# Mutating a minibinder against an Acidobacteriota RES domain protein

The target is a RES domain-containing protein from Acidobacteriota.

Target sequence: MAFRSRLPLRAFRIADSRHPVFDSTGAFLKGGRWTSPGKRVIHAAQTYAGALLEVLVHLSFADVPSTYRWIELSLPGEQEIEQIISSEIQNWNTANLTAARSFGDLWYEEKRTIALLVPSVVTAGVENNLIINQDHSGFSGIHASAARDVIWDDRLFKSAEIAFPRRPVSKPV

Starting binder: SRRRLRILEQVLLLFIKDRLESGDGDFTADEYKEMVRNVVENVLPNFDPDAVERFIDEMDDAVDDAVEASRRRQ

A model of the two together, with the target as the first chain:
């Protein structure tokens, strides 16, 4: 059912900064696609652009409040985590959350890995998101950057350069 | 709403270019176009159909251009 994958070194989260951005309270109170209410998990995207898409969809393209800010997470060294292959979870992309929550709740309660890699519904599975278990013993190895303003205009490419991985030299020697 | 479509276009292109530049993408141009359609269908159900169609057509061209530019850089 679940596949093993390598923990990404970086992840990105955008949320309302009137409370700490690196925080599980929203998921704890309301649950999410992959866990029921009462689970202390934190959602993050693999890329800054993925996090931007998640926010736009979440807010149904309403104007994003100026209190929304982003953080980069530095994830602890190389380790294996569980990954969901979308074809193995019935209704992973529909409004019926039963199968996704059943899997995620068990993964969380058993503290199987520090994070769960899940397909992004917004990107039709082109990218994955991370679900981070705050109750996992490795959680203290995760570090969050200072929260920064989200730029929603033509400067998007400039602000995203900070979030992108360094690109290798593409020209031949 | 036109501002929102322009922002969505910019974010989608940022996402696609980031994946193409990372070198880890095994996704084809057609797969990226499918992602764009998924976003549009699930998030813009009440937008003007003609504006949505033009947006998709413009994004199809932009995806093809980004993938081609990525191939030339490799």
């Amino acid at each position: 059912m679940a596949f093993r994958s390598r923990l990404p070194l970086r992840a990105f989260r955008i949320a309302d900064s009137r409370h700490p951005v690196f925080d599980s309270t929203g998921a704890f109170l309301k649950g999410g696609r992959w866990t029921s209410p009462g689970k202390r998990v934190i959602h993050a995207a693999q890329t800054y652009a993925g996090a931007l898409l998640e926010v736009l969809v979440h807010l149904s393209f309403a104007d994003v409040p100026s209190t929304y800010r982003w953080i980069e997470l530095s994830l602890p060294g190389e380790q294996e985590i569980e990954q969901i292959i979308s074809s193995e979870i019935q209704n992973w992309n529909t409004a019926n959350l039963t199968a996704a929550r059943s899997f995620g709740d068990l993964w969380y309660e058993e503290k199987r890995t520090i994070a769960l890699l899940v397909p992004s519904v917004v990107t039709a599975g082109v990218e994955n998101n991370l679900i981070i278990n705050q109750d996992h013993s490795g959680f203290s190895g995760i570090h969050a950057s200072a929260a920064r303003d989200v730029i929603w205009d033509d400067r998007l490419f400039k602000s995203a350069e900070i979030a992108f991985p360094r690109r290798p030299v593409s020209k031949p020697v | 709403s036109r501002r929102r479509l322009r922002i969505l276009e910019q974010v989608l292109l940022l996402f696609i270019k980031d994946r193409l530049e990372s070198g880890d993408g095994d996704f084809t141009a057609d797969e990226y176009k499918e992602m764009v359609r998924n976003v549009v269908e699930n998030v813009l159900p009440n937008f003007d159909p003609d504006a949505v169609e033009r947006f998709i057509d413009e994004m199809d061209d932009a995806v093809d251009d980004a993938v081609e530019a990525s191939r030339r850089r490799q």

Nothing here is measured; every structure and effect is a prediction.

## Round 1: F15H

Problem: If you try F15H in the binder, what do you anticipate for binding?

Solution: A large predicted decline. F15, on helix 1, nestles against target A49, G50, L53, T123, V126 and E127. With histidine, no reliable pose emerges. A smaller, more polar ring probably suits this largely nonpolar patch poorly.

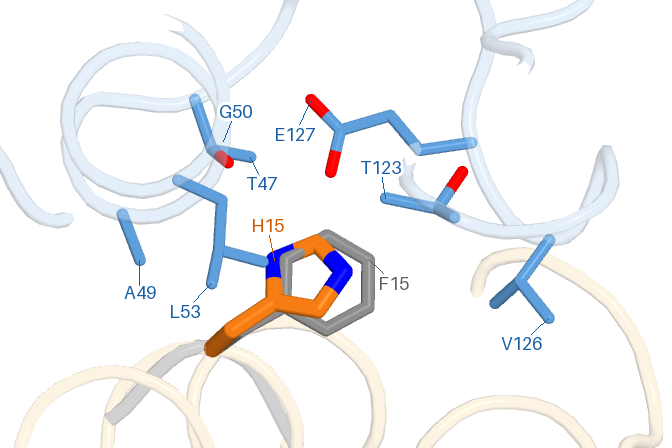
F15H overlaid on the earlier pose near target A49, L53 and V126, with the old side chain gray, the new one orange and target residues blue. Here and below, any dashes link polar atoms that lie close in one sampled model; the text goes by what most predictions agree on, which may be fewer bonds.

## Round 2: D18N and V39P

Problem: Does the D18N, V39P variant bind less or more avidly than the incumbent, the best design so far?

Solution: Far less avidly, by prediction. D18 in helix 1 touches target F164, and V39 in helix 2 meets target V122; the variant cannot be placed with confidence. Proline may disrupt helix 2, though the two mutations cannot be judged separately.

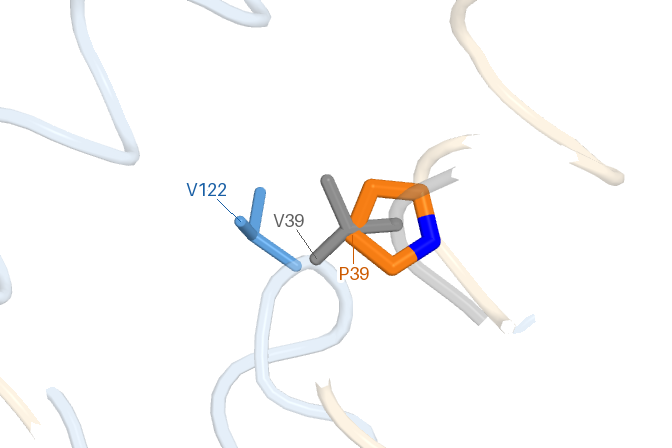
V39P overlaid on the earlier pose beside target V122.

## Round 3: M35A and N38E

Problem: In which direction do M35A and N38E shift affinity?

Solution: Downward; predicted affinity drops sharply. On helix 2, M35 covers target T123 and V126, while N38 hydrogen-bonds to the backbone of target V121 and V122. The variant's pose is uncertain. Alanine gives up nonpolar bulk and glutamate lacks asparagine's hydrogen-bond donor, so either could be responsible.

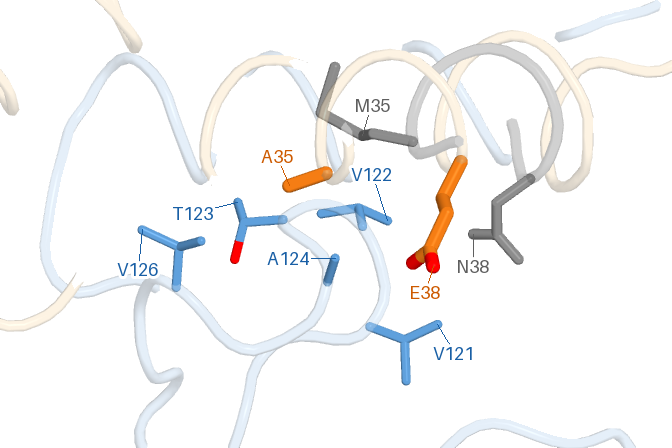
M35A and N38E with target V121, V122, T123, A124 and V126.

## Round 4: V11W and R19Y

Problem: What do V11W and R19Y do to the interaction?

Solution: They are predicted to loosen it greatly. In helix 1, V11 fits against target L52, L53 and L56, and R19 hydrogen-bonds to the target's V126 backbone. No dependable pose results. Tryptophan may be too bulky among the leucines, but losing the arginine could also matter.

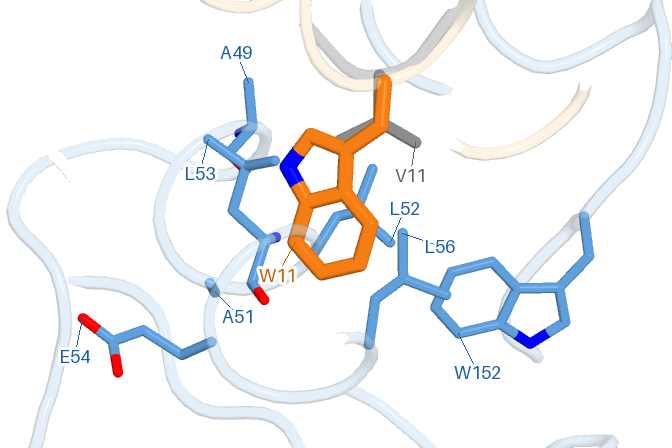
V11W overlaid on the earlier pose near target L52, L53 and L56.

## Round 5: D18A and R19V

Problem: Is there any binding benefit from D18A with R19V?

Solution: None; the pair is a severe predicted liability. The variant finds no convincing placement. Shortening both side chains plausibly sacrifices D18's contact with target F164 and R19's hydrogen bond to target V126.

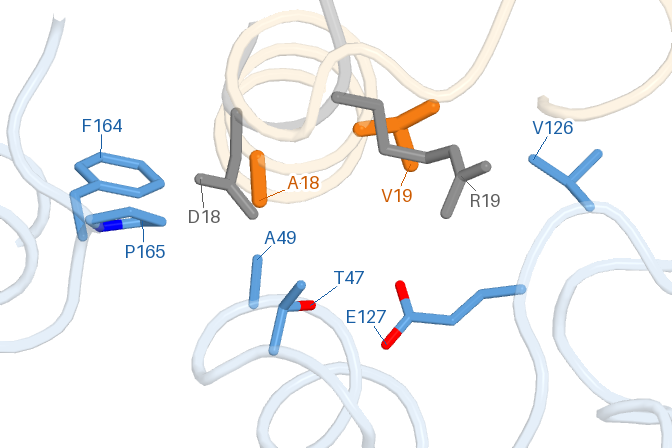
D18A and R19V overlaid on the earlier pose near target V126, E127 and F164.

## Round 6: E9R and D18E

Problem: What would you expect for binding from E9R with D18E?

Solution: A predicted improvement. Position 9, in helix 1, makes no lasting target contact with either side chain. E18 keeps its negative charge but trades target F164 for a light brush with T47 and A49. These contacts do not explain the gain. Both mutations enter the incumbent.

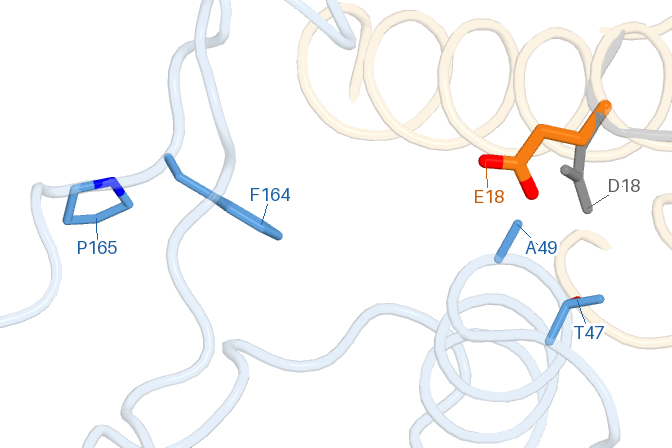
D18E with target T47, A49 and F164.

## Round 7: E31S and V43A

Problem: With E31S and V43A, does the binder hold its target less or more avidly?

Solution: More avidly, in the model. Both sit in helix 2. S31 grazes target V126, where E31 had no steady contact, and A43 retains valine's contacts with target V57 and F61. Smaller side chains may let the helix settle more comfortably. Both are carried forward.

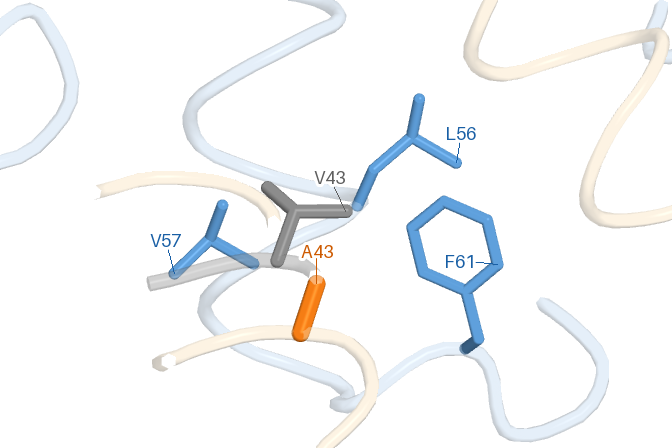
V43A with target L56, V57 and F61.

## Round 8: F15H

Problem: Which way does F15H move the present incumbent's affinity?

Solution: Steeply downward, as computed. H15 still touches target A49 and E127, and hydrogen-bonds to the latter, but loses G50, L53, T123 and V126. The polar bond apparently cannot replace phenylalanine's broad packing.

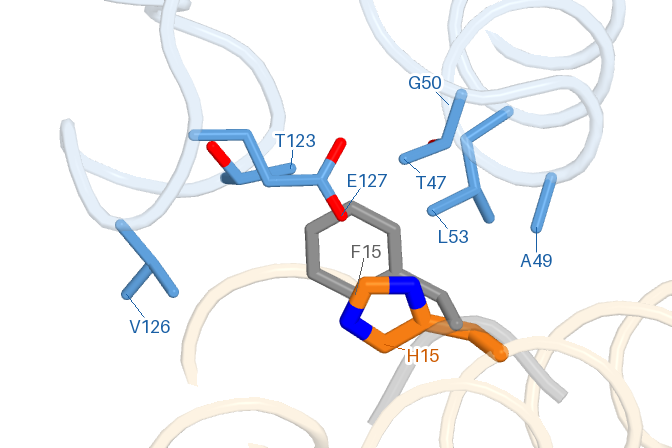
F15H with target A49, G50, L53, T123, V126 and E127.

## Round 9: R3Q and F27S

Problem: Say what R3Q and F27S do to the interaction.

Solution: Nothing notable; the modelled interaction holds. Q3, in helix 1, drops arginine's faint contact with target W152 and D153. In the binder's loop, F27 lies against target G125 and V126, whereas S27 only skims V126. These contacts seem dispensable, and the incumbent stays.

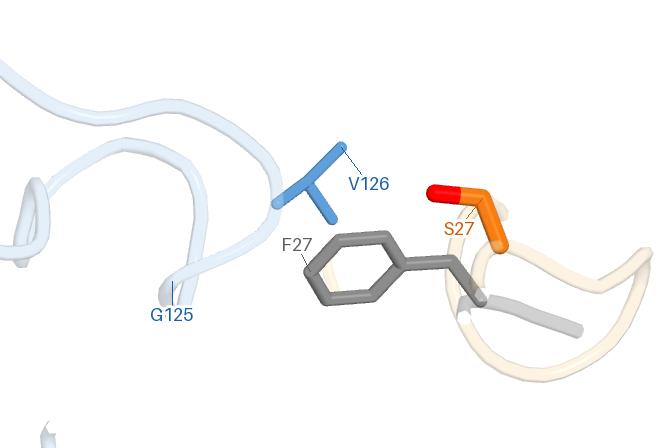
F27S beside target G125 and V126.

## Round 10: A62R

Problem: Does A62R bring any binding benefit?

Solution: Yes, a predicted benefit. Neither side chain at this helix 3 position steadily touches the target, but the pose shifts. Binder Q10, K17 and P45 gain target L156, A163 and S60, respectively, while some packing against target F61 and F157 disappears. The effect appears indirect. R62 joins the incumbent.

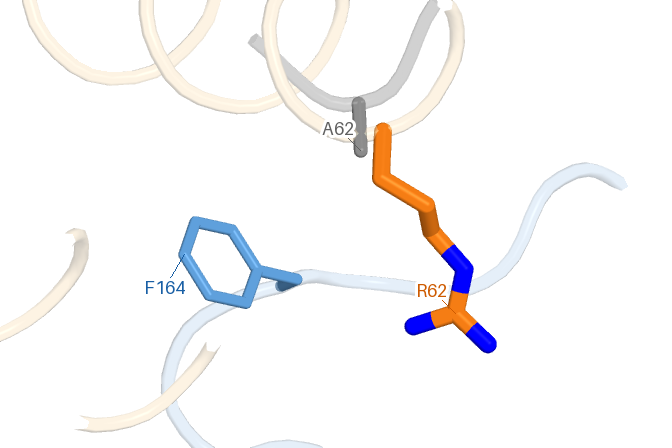
A62R near target F164.

## Round 11: F15Y

Problem: If you try F15Y, how do you expect binding to respond?

Solution: With a large predicted decline. Y15 hydrogen-bonds to target E127 but loses G50, T123 and V126, and binder R19 loses its bond to the target's V126 backbone. As with histidine, a polar group seems to win a hydrogen bond at the expense of fit.

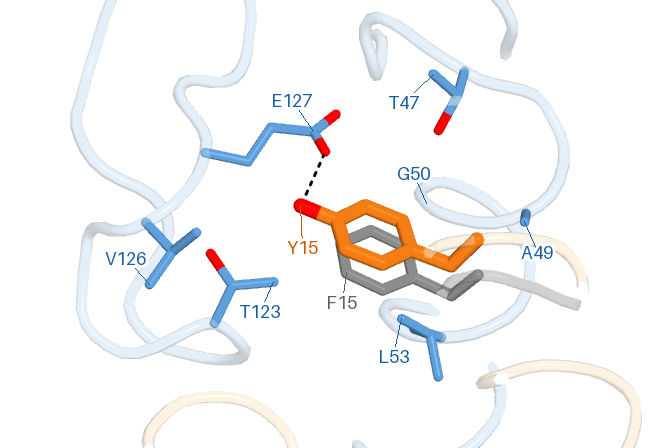
F15Y with target G50, T123, V126 and E127.

## Round 12: D65E

Problem: Does the D65E variant bind less or more avidly than the incumbent?

Solution: About equally avidly, by prediction. D65, in helix 3, only brushes target R167, and E65 has no persistent contact. Keeping the charge at such a peripheral position plausibly changes little. The incumbent keeps D65.

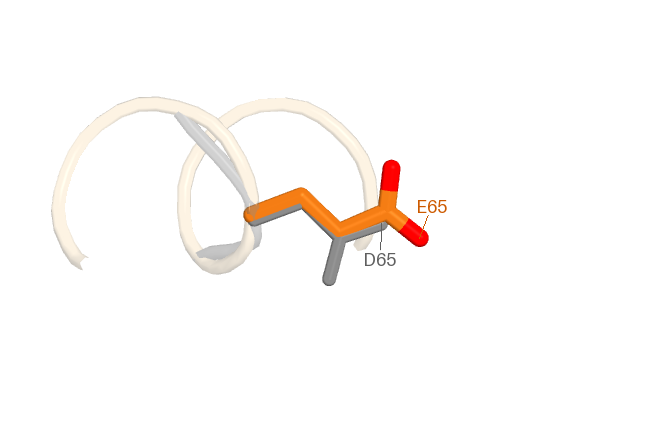
D65E, with the old binder overlaid on the new pose and no target residue close enough to draw.

## Round 13: R19A and N38L

Problem: Predict how R19A and N38L shift affinity.

Solution: Downward; computed affinity falls a long way. R19's hydrogen bond to the backbone of target V126 vanishes, as do N38's to V121 and V122. The replacements make only glancing contact, and the pose moves. Neither nonpolar side chain can supply such bonds, which likely explains the loss, though their shares are unknown.

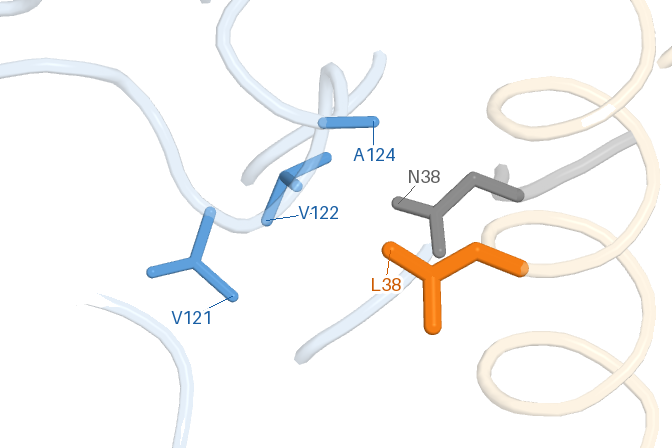
N38L with target V121, V122 and A124.

## Round 14: M35R

Problem: What does M35R do to the interaction?

Solution: It loosens the predicted interaction drastically. M35 rests on target T123, and arginine leaves no trustworthy pose. Together with round 3, this suggests that the site prefers a sizeable, uncharged side chain.

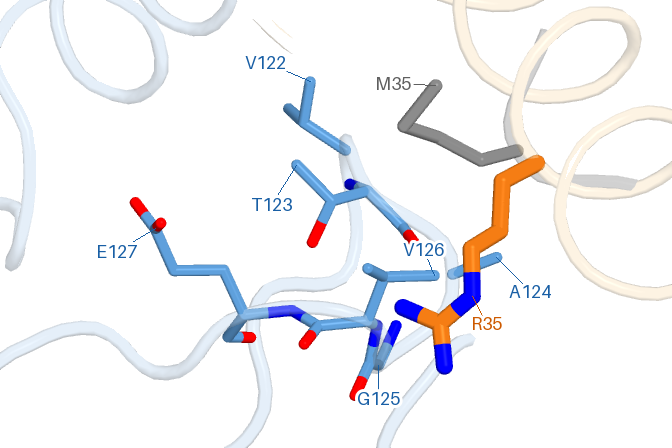
M35R overlaid on the earlier pose near target T123 and V126.

## Round 15: R4K and Q10A

Problem: Is there any binding benefit from R4K with Q10A?

Solution: No benefit and no harm are predicted. In helix 1, K4 loses arginine's hydrogen bond to the target's S60 backbone but stays against F61. A10 meets target L156 and F157, just as Q10 does. The preserved packing may be enough. Neither mutation is kept.

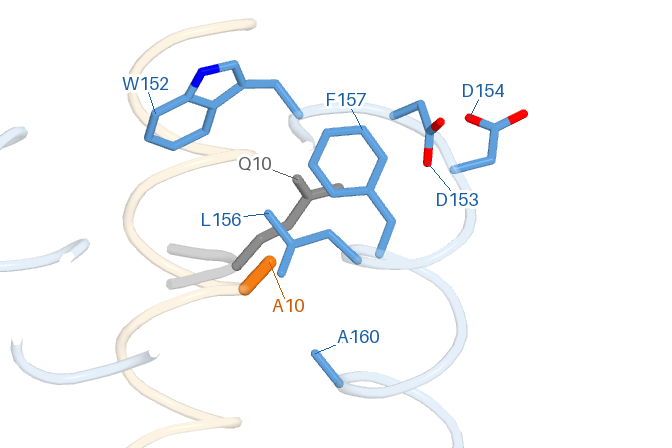
Q10A near target D154, L156 and F157.

## Round 16: Y32L and N42K

Problem: What outcome for binding do you anticipate from Y32L and N42K?

Solution: An improvement, as modelled. In helix 2, L32 touches target V126 more lightly than tyrosine does, and K42 keeps asparagine's contact with target V57. Binder R19 exchanges its backbone hydrogen bond for a salt bridge with target E127, and binder V39 gains target L53. These rearrangements may account for the gain, which cannot be assigned to either mutation. Both enter the incumbent.

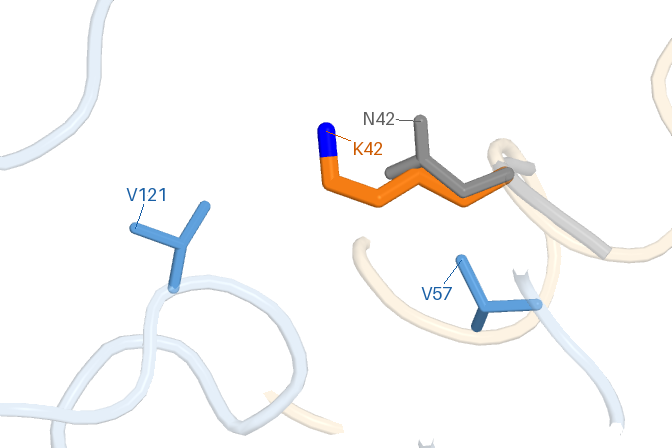
N42K with target V57 and V121.

## Round 17: F15Y and L32F

Problem: Does the F15Y, L32F variant bind less or more avidly than the incumbent?

Solution: Less avidly, by prediction. Y15 again hydrogen-bonds to target E127 and loses T123, while F32 gives up leucine's slight contact with target V126. New polar contacts from binder R3 and R4 apparently do not compensate. Round 11 makes tyrosine the likelier cause, though L32F may contribute. The incumbent stands.

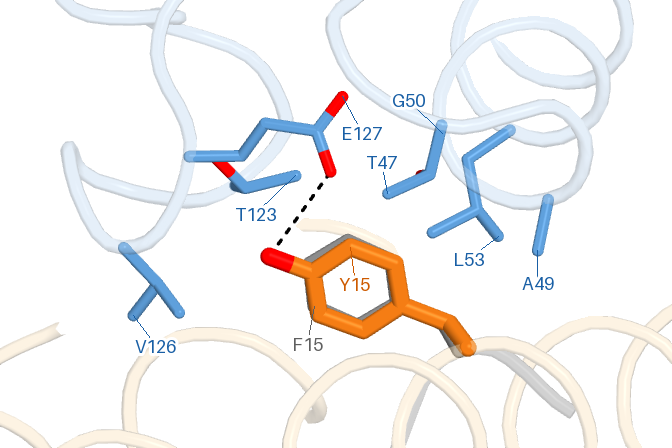
F15Y with target L53, T123, V126 and E127.

## What the predictions favor

The best design carries E9R, D18E, E31S, Y32L, N42K, V43A and A62R. It is predicted to bind far better than the start, with a confidently modelled interface.

Final binder: SRRRLRILRQVLLLFIKERLESGDGDFTADSLKEMVRNVVEKALPNFDPDAVERFIDEMDDRVDDAVEASRRRQ

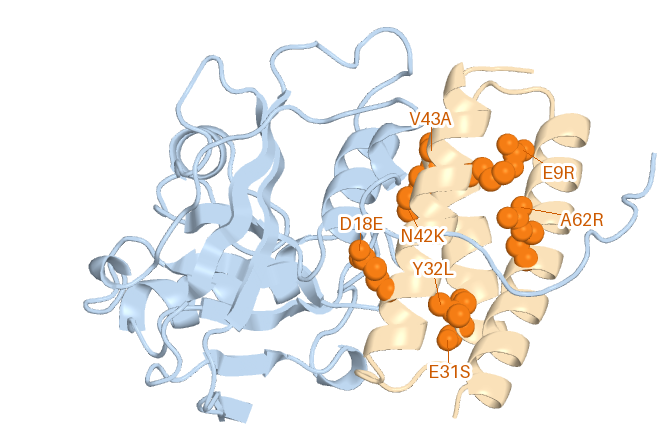
The final complex, with the target pale blue, the binder pale orange and side chains that differ from the start as orange spheres.

The predictions favor a nonpolar core on binder helices 1 and 2. The clearest preference is phenylalanine at 15, spanning target A49, G50, L53, T123, V126 and E127. Methionine at 35 covers target T123 and V126. Valines at 11 and 39 meet the target's L53 and nearby nonpolar residues, although both were replaced only in paired mutations.

Around that core, the models favor R19 for its salt bridge with target E127, and N38 for its bonds to the target's V121 and V122 backbone, again on paired evidence. Binder positions 3, 4, 10, 27 and 65 tolerate the substitutions tried, and arginine at 62 helps without steady contact.

The predictions argue most directly against polar rings at 15 and arginine at 35. More tentatively, they discourage great bulk at 11, proline at 39, and removing the hydrogen-bond donors at 19 and 38.